# Shaping a Minibinder Against Gluconolactonase

Gluconolactonase is an enzyme that hydrolyzes gluconolactone to gluconic acid. The site considered here is built mostly from loops, which present aromatic side chains, charged groups and exposed backbone to a helical minibinder of 65 residues.

Target sequence: MITLPPHLQVHDPRFAALVHPMSKLERIAEGFTWTEGPVWFGDRDCLLFSDIPSRRILRWSEADGLSVYRNDSGFNNGNTRDRQGRLIGCRHGPRDVVRTEYDGTLTVLARTWQGKRLNSPNDVVVSSDGAVWFTDPTYGILSNFEGFRTPPEQPARNVYRLSSEGDLSVVAGDFVQPNGLCFSPDETRLYIAESGSSHDDDVPAVIRVFDVTGNRLEDGGVFATIDDGLPDGLRCDMQGNLWSSARDGVHCFDPQGVLLGKILVPETVSNLCFGGADGQRLFITATTGVYRTFVDVMGAEPWTRGRLCAG

Starting binder: MRSMDLLEFLREFFKDLAEKRAKGKVSKEEIEKLLKKYYEKFKKKYGDTPELEDLYNFLKIKIVR

Backbone model:
């Protein structure tokens, strides 16, 4: 029997097919405050990620190492790519969702709902039809550390959908603090983290699942429970397994919510994304650092499955 | 309180926490105790400022709970 490295904790034998027994957990970048929003740019062979309190978006690549992608990011948090390869981010400071155009200018995609400011958009995904789906918890307005302290204008912490035609709608309104989100590979399911246990012990640390019906969501209930900390960032692989951040690392669940295993990380994990030149890397943002390990699966998002050209 | 002083807090606390986690599992209670140690150290040095309190509460929300 091959002994797995200590950072790979097996809870179900199927986990062994998703990870590599010779893999290392490498800390590829460090010296940050709260790393978040990792996104792989296959067409540029690089990772972008946020350091929210420092108001920076960083770039890391094998060829060039660490550099600054954007100064004065507006306390940018979550990041994704649209289907034309442009960066889409959530900004806690301006309280909006923005797109970086090819020339580097920013287009505000959403900032208000029913005439009132959004709370502080946190994470974001783009479905294959070009719609932008994002969560709007209050973390970025509760203090001056990762945003600007201000009273919320919205009565709820909504999840929104912005159509490619510019129509903004609420798709879920009953979260305490909706956080990370991701689609299943076929986009028939949307997973959303409930992070409200951060402020209220009575709120369960769960991942909820929704059936996607056109531009609406049908509640599928609790998908899985996080047994150490709370879920923050989420991603699916191409087999439909769900990978979630937690306090002790990254937790991997099969499509039925069965815990398969954990990648233990020595810092509290905020988020994760797939990537790498061959599509078989997991990048993990965890508090002051960014970690990388090999995985034997690829991410569901097309820009993560090897070198892709966008746009 | 200056942003550089808050960065010093973060560097010292997370370095210490990461070193402890590298040696084995660190309980929620141990993390909270460590956070209180650094909070009191910096409160003694710089006073009980709103910025330091915001940082303390942020870390309790993100890494202790």
């Amino acid at each position: 029997m091959i002994t797995l490295p200590p950072h790979l904790q097996v809870h179900d034998p199927r986990f062994a097919a998703l990870v590599h027994p010779m893999s290392k957990l490498e800390r590829i970048a460090e010296g940050f405050t709260w790393t978040e929003g990792p996104v792989w740019f296959g067409d540029r062979d690089c990772l972008l990620f946020s350091d929210i309190p420092s108001r920076r978006i960083l770039r890391w690549s094998e060829a060039d190492g660490l550099s600054v992608y954007r100064n004065d990011s507006g306390f940018n948090n979550g990041n994704t790519r649209d289907r034309q390869g442009r960066l889409i981010g959530c900004r806690h400071g301006p309280r909006d969702v923005v797109r970086t155009e090819y020339d580097g200018t920013l287009t505000v995609l959403a900032r208000t709902w029913q005439g009132k400011r959004l709370n502080s958009p946190n994470d974001v995904v783009v479905s294959s039809d070009g719609a932008v789906w994002f969560t709007d918890p209050t973390y970025g307005i509760l203090s001056n550390f990762e945003g600007f302290r201000t009273p919320p204008e919205q009565p709820a912490r909504n999840v929104y959908r912005l159509s490619s035609e510019g129509d903004l709608s609420v798709v879920a309104g009953d979260f305490v603090q909706p956080n990370g989100l991701c689609f299943s590979p076929d986009e028939t399911r949307l997973y959303i983290a409930e992070s409200g246990s951060s402020h209220d012990d009575d709120v369960p640390a769960v991942i909820r699942v929704f059936d996607v019906t056109g531009n609406r969501l049908e509640d599928g209930g609790v998908f899985a429970t996080i047994d150490d900390g709370l879920p923050d960032g989420l991603r699916c692989d191409m087999q439909g397994n769900l990978w979630s951040s937690a306090r002790d690392g990254v937790h991997c669940f099969d499509p039925q919510g069965v815990l398969l295993g954990k990648i233990l990380v020595p810092e509290t994990v905020s988020n994760l994304c797939f990537g790498g030149a061959d599509g078989q890397r997991l990048f993990i943002t965890a508090t002051t650092g960014v970690y990388r390990t090999f995985v034997d699966v690829m991410g569901a998002e097309p820009w993560t499955r090897g070198r892709l050209c966008a746009g | 309180m200056r942003s550089m002083d808050l960065l010093e807090f973060l560097r010292e606390f997370f370095k210490d926490l990461a070193e402890k986690r590298a040696k084995g599992k660190v309980s929620k209670e141990e993390i909270e105790k460590l956070l209180k140690k650094y909070y009191e150290k910096f409160k003694k040095k710089y006073g009980d400022t709103p910025e330091l309190e915001d940082l303390y509460n942020f870390l309790k929300i993100k890494i202790v709970r």

At the outset, the binder's third helix lies against the target's aromatic Trp34, Tyr139 and Phe145. Its first helix meets target Thr33, Pro266 to Thr268, Thr287 and Thr288, while its C terminus reaches target Arg247 and the stretch from Ser197 to Asp201. All structures and changes in binding described here are computed, and none has been checked by measurement. Each step starts from the best design so far and is compared with it.

## The C terminus and the aromatic patch

Step 1. Introducing alanine 22 to methionine, isoleucine 31 to tyrosine, aspartate 54 to leucine and arginine 65 to serine into the binder greatly decreases its predicted affinity. The variant cannot be placed reliably on the target. Of the original residues, only Arg65 is closely engaged: it forms a salt bridge with target Asp201 and hydrogen bonds to the backbone of target Ser197 and Ser198. A short, neutral serine could hardly do the same, although the other substitutions may share the blame. The starting design stays.

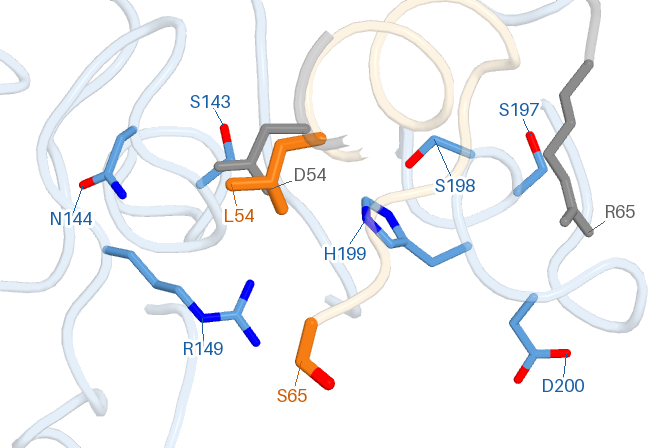
Arginine 65 to serine and aspartate 54 to leucine, overlaid on the earlier pose near target Ser143, Asn144 and Ser197 to Asp200, with old side chains gray, new ones orange and target residues blue. The close-ups each come from a single predicted structure, whose polar contacts are dashed; the text counts only contacts that most of the models share.

Step 2. The model suggests that phenylalanine 58 to leucine leaves affinity far lower than before. Binder Phe58 rests against target Trp34, Phe145 and Glu146, and with leucine no dependable binding arrangement emerges. Since both side chains are hydrophobic, leucine's particular shape may fit this patch poorly. Phenylalanine is retained.

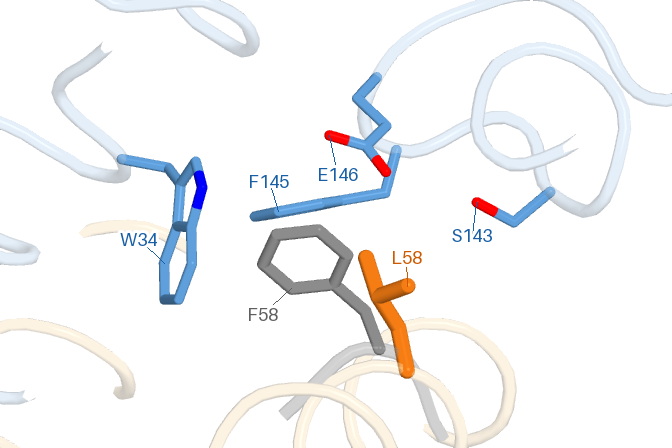
Phenylalanine 58 to leucine beside target Trp34, Phe145 and Glu146.

## The first helix and its neighbors across the interface

Step 3. Leucine 7 to alanine in the binder is expected to raise affinity for the target. The leucine only grazes target Thr33, and alanine makes no lasting contact. Elsewhere, binder Arg21 gains hydrogen bonds to the backbone of target Arg247 and Val265, and binder Asp54 gains one to the backbone of target Asn144. Trimming a marginal side chain may let the helices settle more favorably. Ala7 is carried forward.

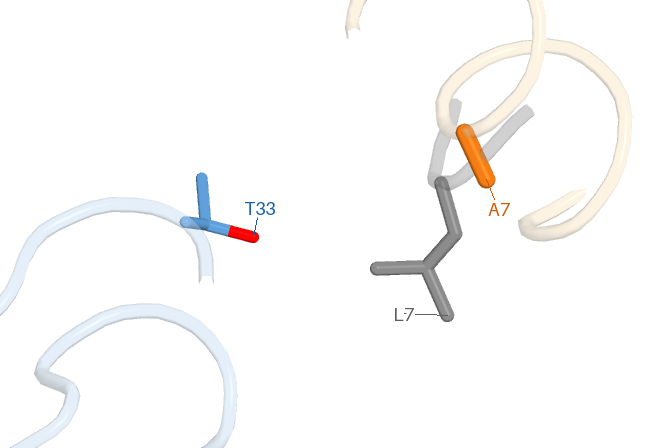
Leucine 7 to alanine near target Thr33.

Step 4. With phenylalanine 14 to tyrosine, leucine 55 to phenylalanine, lysine 62 to histidine and valine 64 to leucine, binding is predicted to be looser than in the best design so far. Binder Tyr14 adds hydrogen bonds to target Thr268, while Phe55 and Leu64 preserve their predecessors' contacts. However, binder His62 offers target Glu146 a hydrogen bond in place of a salt bridge, and binder Arg21 loses contacts along target Val265 to Glu267. These losses may outweigh the new bonds, and the set is dropped.

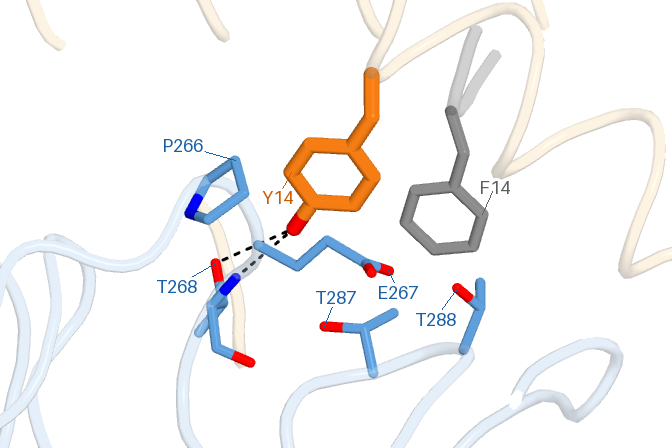
Phenylalanine 14 to tyrosine among target Glu267, Thr268, Thr287 and Thr288.

Step 5. Put simply, combining phenylalanine 14 to tyrosine, arginine 21 to isoleucine, isoleucine 61 to asparagine and isoleucine 63 to tyrosine makes the modelled binder stick much less tightly. The binder shifts, with its Asn61 hydrogen bonding to target His199 and its Tyr63 to target Thr268. Binder Ile21 cannot reproduce arginine's hydrogen bonds and only brushes target Pro266, and the backbone of binder Val64 lets go of target Arg247. Losing the arginine is a plausible cause, though this step does not isolate it. None of the substitutions is kept.

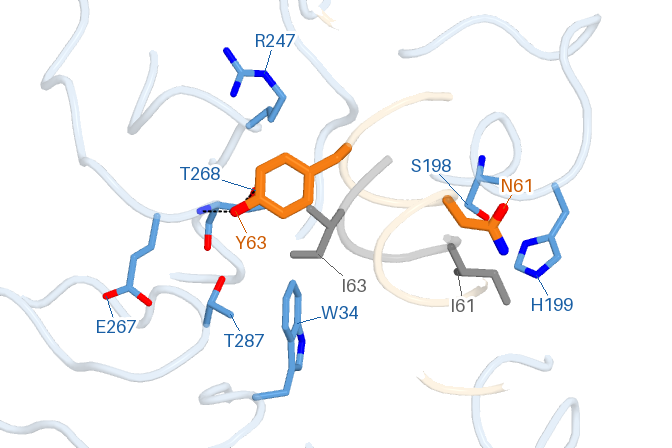
Isoleucine 63 to tyrosine and isoleucine 61 to asparagine with target Trp34, His199, Arg247 and Thr268.

Step 6. Leucine 10 to alanine is predicted to be unfavorable for binding. Binder Leu10 lies against target Thr33, whereas alanine touches target Phe145 instead. A lone methyl group probably buries too little surface to replace leucine, so Leu10 stays.

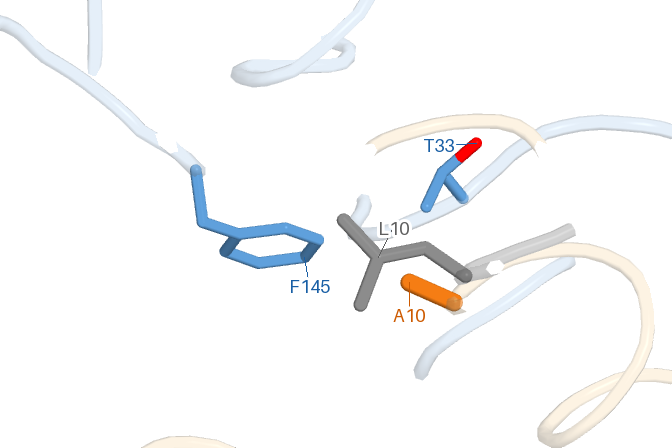
Leucine 10 to alanine near target Thr33 and Phe145, with the earlier binder overlaid on the new pose.

## Charged contacts and the surrounding loops

Step 7. Introducing arginine 21 to glutamate, lysine 28 to glutamate, phenylalanine 58 to aspartate and lysine 62 to histidine sharply decreases computed affinity. No trustworthy pose results. Beforehand, binder Lys28 and Lys62 pair with target Asp201 and Glu146, respectively, and binder Phe58 also touches that glutamate. The substitutions would bring negative charge toward these acids and strip a ring from the aromatic patch, either of which could contribute. All are discarded.

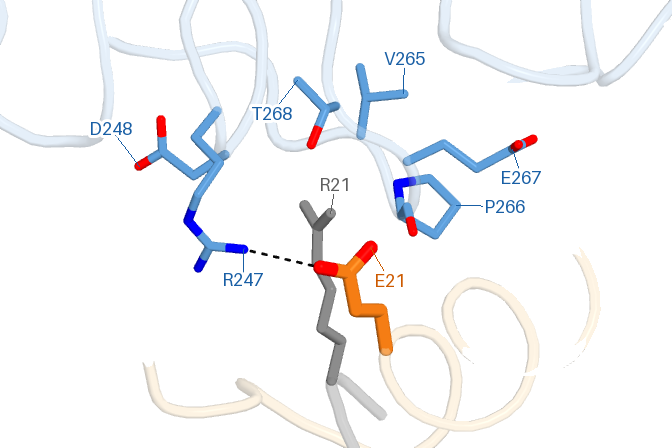
Arginine 21 to glutamate with target Arg247, Asp248 and Val265 to Thr268.

Step 8. The model suggests that leucine 10 to proline, leucine 55 to isoleucine, lysine 62 to histidine and arginine 65 to leucine together leave affinity far lower than before. Binder Pro10 and Ile55 keep the earlier packing partners, although proline tends to strain a helix. Binder His62 and Leu65 still touch the target, but the salt bridges to target Glu146 and Asp201 are gone. Packing apparently does not make up for the combined changes, and the variant is set aside.

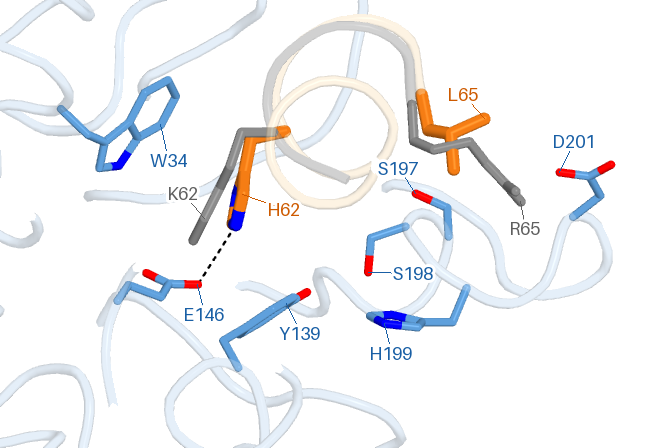
Arginine 65 to leucine and lysine 62 to histidine with target Trp34, Tyr139, Glu146, Ser198 and Asp201.

Step 9. The combination of lysine 28 to glutamate, phenylalanine 58 to serine, isoleucine 63 to glutamine and arginine 65 to glutamine is expected to lower affinity severely. The variant's position on the target is uncertain, so only the old contacts offer clues. Binder Phe58 and Ile63 both cover target Trp34, while binder Lys28 and Arg65 both pair with target Asp201. Hydrophobic packing and charge pairing probably suffer together, and nothing is carried forward.

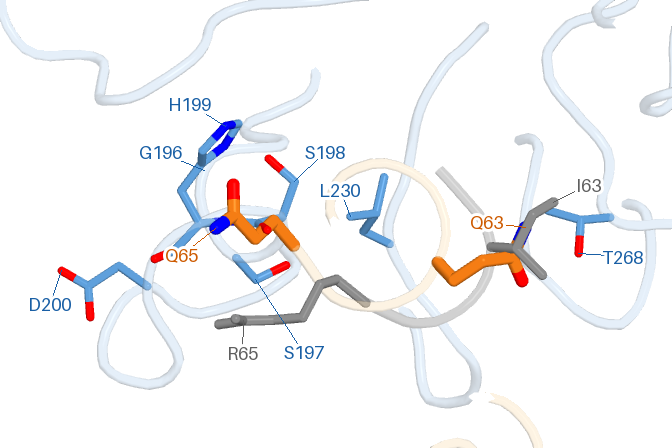
Arginine 65 to glutamine and isoleucine 63 to glutamine, overlaid on the earlier pose near target Ser197 to Asp200, Leu230 and Thr268.

Step 10. With lysine 28 to tyrosine, predicted binding is much looser than in the best design so far. This position on the binder's second helix trades its salt bridge with target Asp201 for hydrogen bonds to target Asp228 and Arg247, and the ring leans on that arginine. Meanwhile, binder Arg21 loses its bonds to the backbone of target Arg247 and Val265. The bulky ring may unsettle the neighboring contacts, so the cost need not come from the missing charge. Lys28 stays.

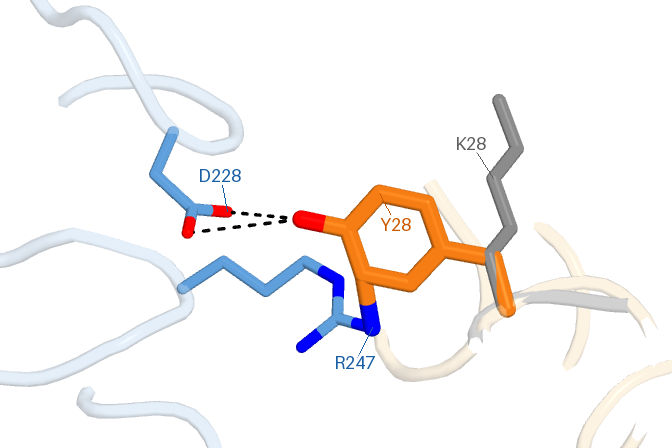
Lysine 28 to tyrosine beside target Asp228 and Arg247, with the earlier binder overlaid on the new pose.

Step 11. Taken together, phenylalanine 14 to leucine, isoleucine 61 to leucine, lysine 62 to arginine and arginine 65 to glutamate make the modelled binder stick far less tightly. No convincing complex is obtained. The most drastic chemical change is the charge reversal at binder position 65, which would set a carboxylate near target Asp201. Repulsion is a reasonable inference, but the milder substitutions cannot be cleared, and the whole set is dropped.

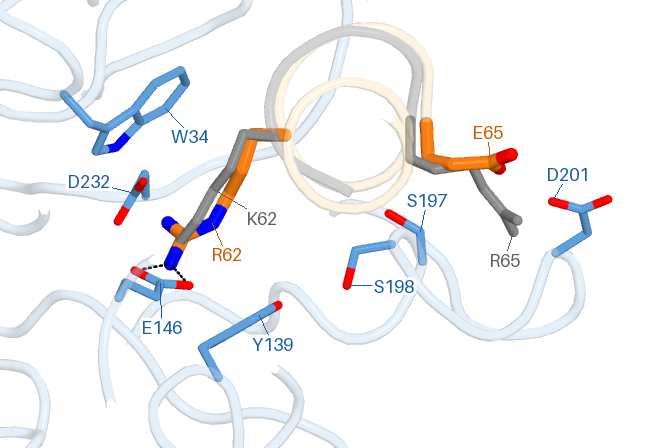
Arginine 65 to glutamate and lysine 62 to arginine with target Trp34, Glu146, Asp201 and Asp232.

Step 12. Arginine 21 to tyrosine is computed to be strongly unfavorable for binding. Binder Arg21 hydrogen bonds to target Thr268 and to the backbone of target Arg247 and Val265. Tyrosine merely rests on target Pro266, and binder Val64 also loses its backbone bond to target Arg247. As with isoleucine earlier, the replacement lacks the branched array of hydrogen bond donors that seems to suit these loops. Arg21 is retained.

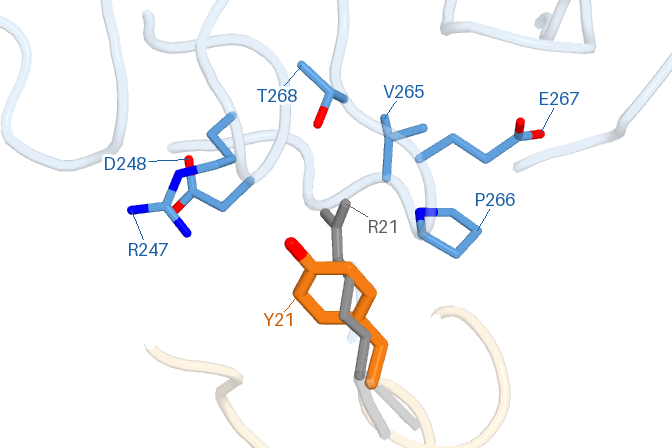
Arginine 21 to tyrosine among target Arg247, Asp248 and Val265 to Thr268.

Step 13. Introducing lysine 25 to asparagine, lysine 28 to serine, phenylalanine 58 to isoleucine and isoleucine 61 to asparagine leaves predicted affinity about unchanged. In a shifted pose, binder Ile58 still meets target Trp34 and Phe145, binder Asn61 hydrogen bonds to target His199, and binder Leu10 gains target Thr287 and Thr288 as neighbors. The gains may offset the loss of the binder's Lys28 salt bridge and some Arg21 bonds. In this combination, then, neither the ring at 58 nor the charge at 28 is indispensable, although the contacts do not explain why isoleucine is tolerated when leucine alone is not. The variant is not adopted.

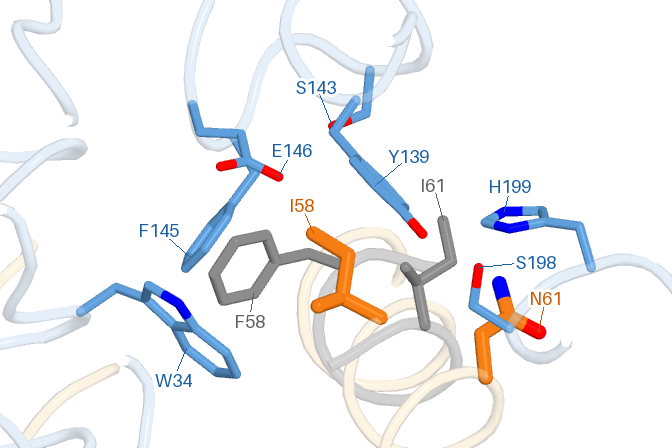
Isoleucine 61 to asparagine and phenylalanine 58 to isoleucine with target Trp34, Phe145, Ser198 and His199.

Step 14. The model suggests that arginine 65 to leucine, on its own, leaves affinity much lower than before. Leucine still touches target Ser198 but gives up the salt bridge to target Asp201, the packing against His199 and the hydrogen bonds to Ser197 and Arg247. This single substitution supports the earlier suspicion that the terminal arginine's reach and polar contacts matter. Arg65 stays.

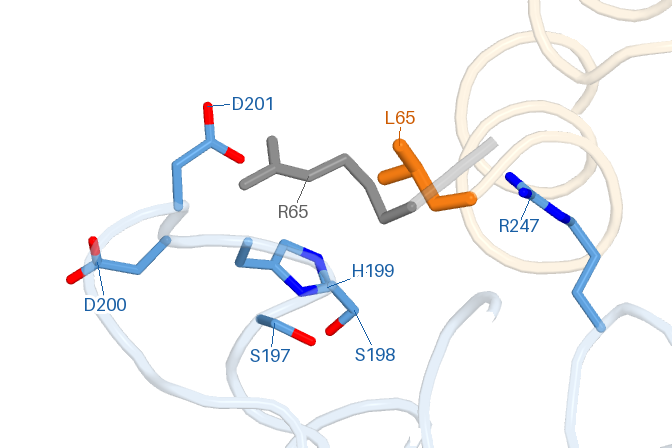
Arginine 65 to leucine beside target Ser197 to Asp201 and Arg247.

## Along the first helix and the threonine loops

Step 15. Phenylalanine 14 to glutamate in the binder is expected to raise affinity. The ring lies against target Thr287 and Thr288; glutamate keeps the former contact, and binder Leu10 picks up the latter. Yet the new carboxylate sits near the like charge of target Glu267, and binder Arg21 loses hydrogen bonds to the target's backbone. A polar residue may suit this threonine-rich surface, but the contacts do not readily explain the gain. Glu14 is carried forward with Ala7.

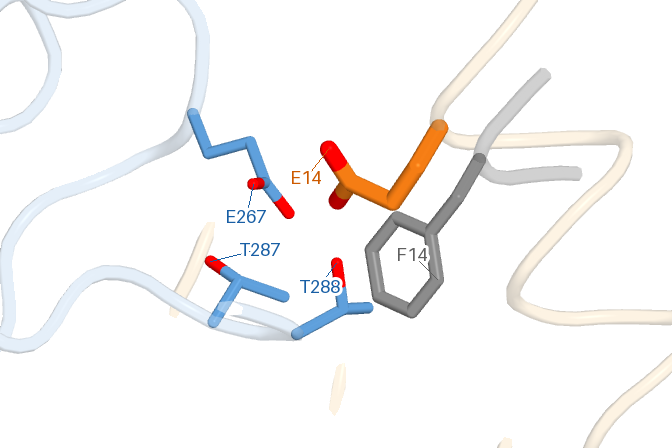
Phenylalanine 14 to glutamate near target Glu267, Thr287 and Thr288.

Step 16. With serine 3 to tyrosine, leucine 6 to methionine, valine 26 to asparagine and isoleucine 61 to methionine, binding is predicted to be tighter than in the best design so far. Where serine has no stable partner, binder Tyr3 nestles among target Phe32, Thr33, Asp51, Pro53 and Ser54, hydrogen bonding to that aspartate and to the threonine's backbone. Binder Met6 reaches target Phe145, binder Met61 trades target His199 for Leu142, and binder Asn26 only skims the surface. Binder Glu14 also gains a bond to the backbone of target Thr268. The broader interface may explain the improvement, though no single substitution can be credited. All four are kept.

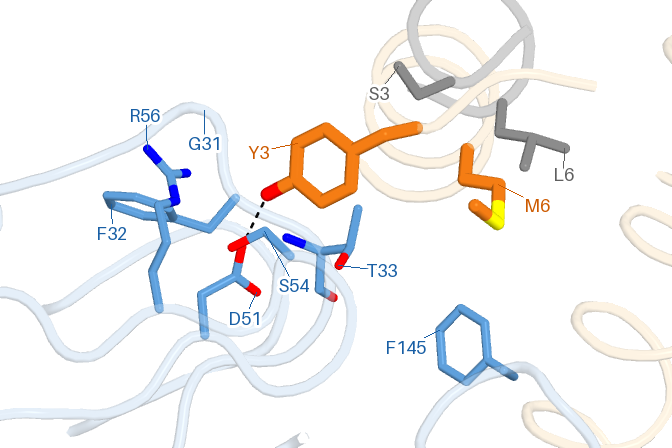
Serine 3 to tyrosine and leucine 6 to methionine with target Phe32, Thr33, Asp51, Ser54 and Phe145.

Step 17. Put simply, leucine 17 to phenylalanine makes the modelled binder stick about as tightly as before. Leucine scarcely reaches target Thr268, while phenylalanine lies against target Arg247. An aromatic ring can pair well with arginine, but here the contact brings no clear benefit, and Leu17 stays.

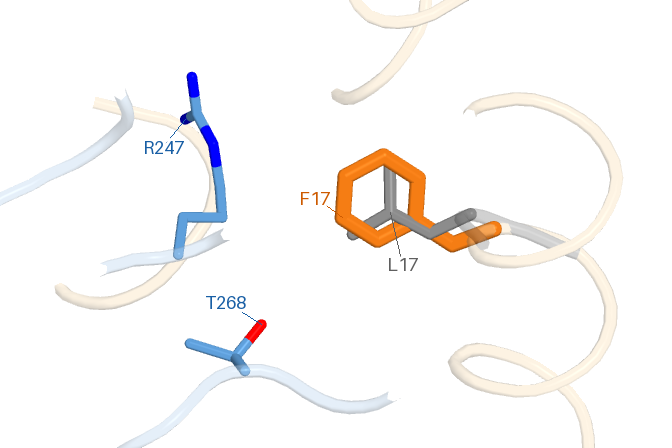
Leucine 17 to phenylalanine near target Arg247 and Thr268.

## The interface as a whole

The best design overall comes from step 16 and is predicted to bind far better than the starting one. It carries Tyr3, Met6, Ala7, Glu14, Asn26 and Met61.

Final binder: MRYMDMAEFLREFEKDLAEKRAKGKNSKEEIEKLLKKYYEKFKKKYGDTPELEDLYNFLKMKIVR

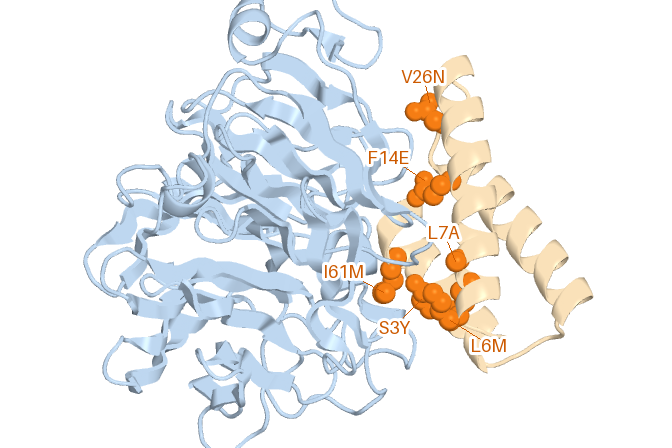
The final complex, with the target pale blue, the binder pale orange and side chains that differ from the start shown as orange spheres.

The predictions favor arginine at binder positions 21 and 65. In the final complex, the first bonds to the backbone of target Arg247, while the second pairs with target Asp201 and bonds to the backbone of target Ser197 to His199. They also favor hydrophobic cover for target Trp34 and Phe145, supplied by binder Phe58 with Leu55, Ile63 and Met6. Lysine remains the supported choice at binder positions 28 and 62, finally paired with target Asp201 and Asp232, although position 62 is never varied alone.

Along the binder's first helix, the predicted preferences are for a small residue at 7, leucine's bulk at 10 and glutamate at 14, which ends up hydrogen bonded to target Thr268 and Thr287. Tyrosine at 3, favored as part of a group, extends the interface to target Asp51. The predictions argue against replacing either arginine, shrinking position 10 to alanine, placing tyrosine at 28 or substituting leucine alone at 58. With less certainty, since these changes occur only in combinations, they also discourage small polar residues at 58 and acidic residues facing target Glu146 or Asp201.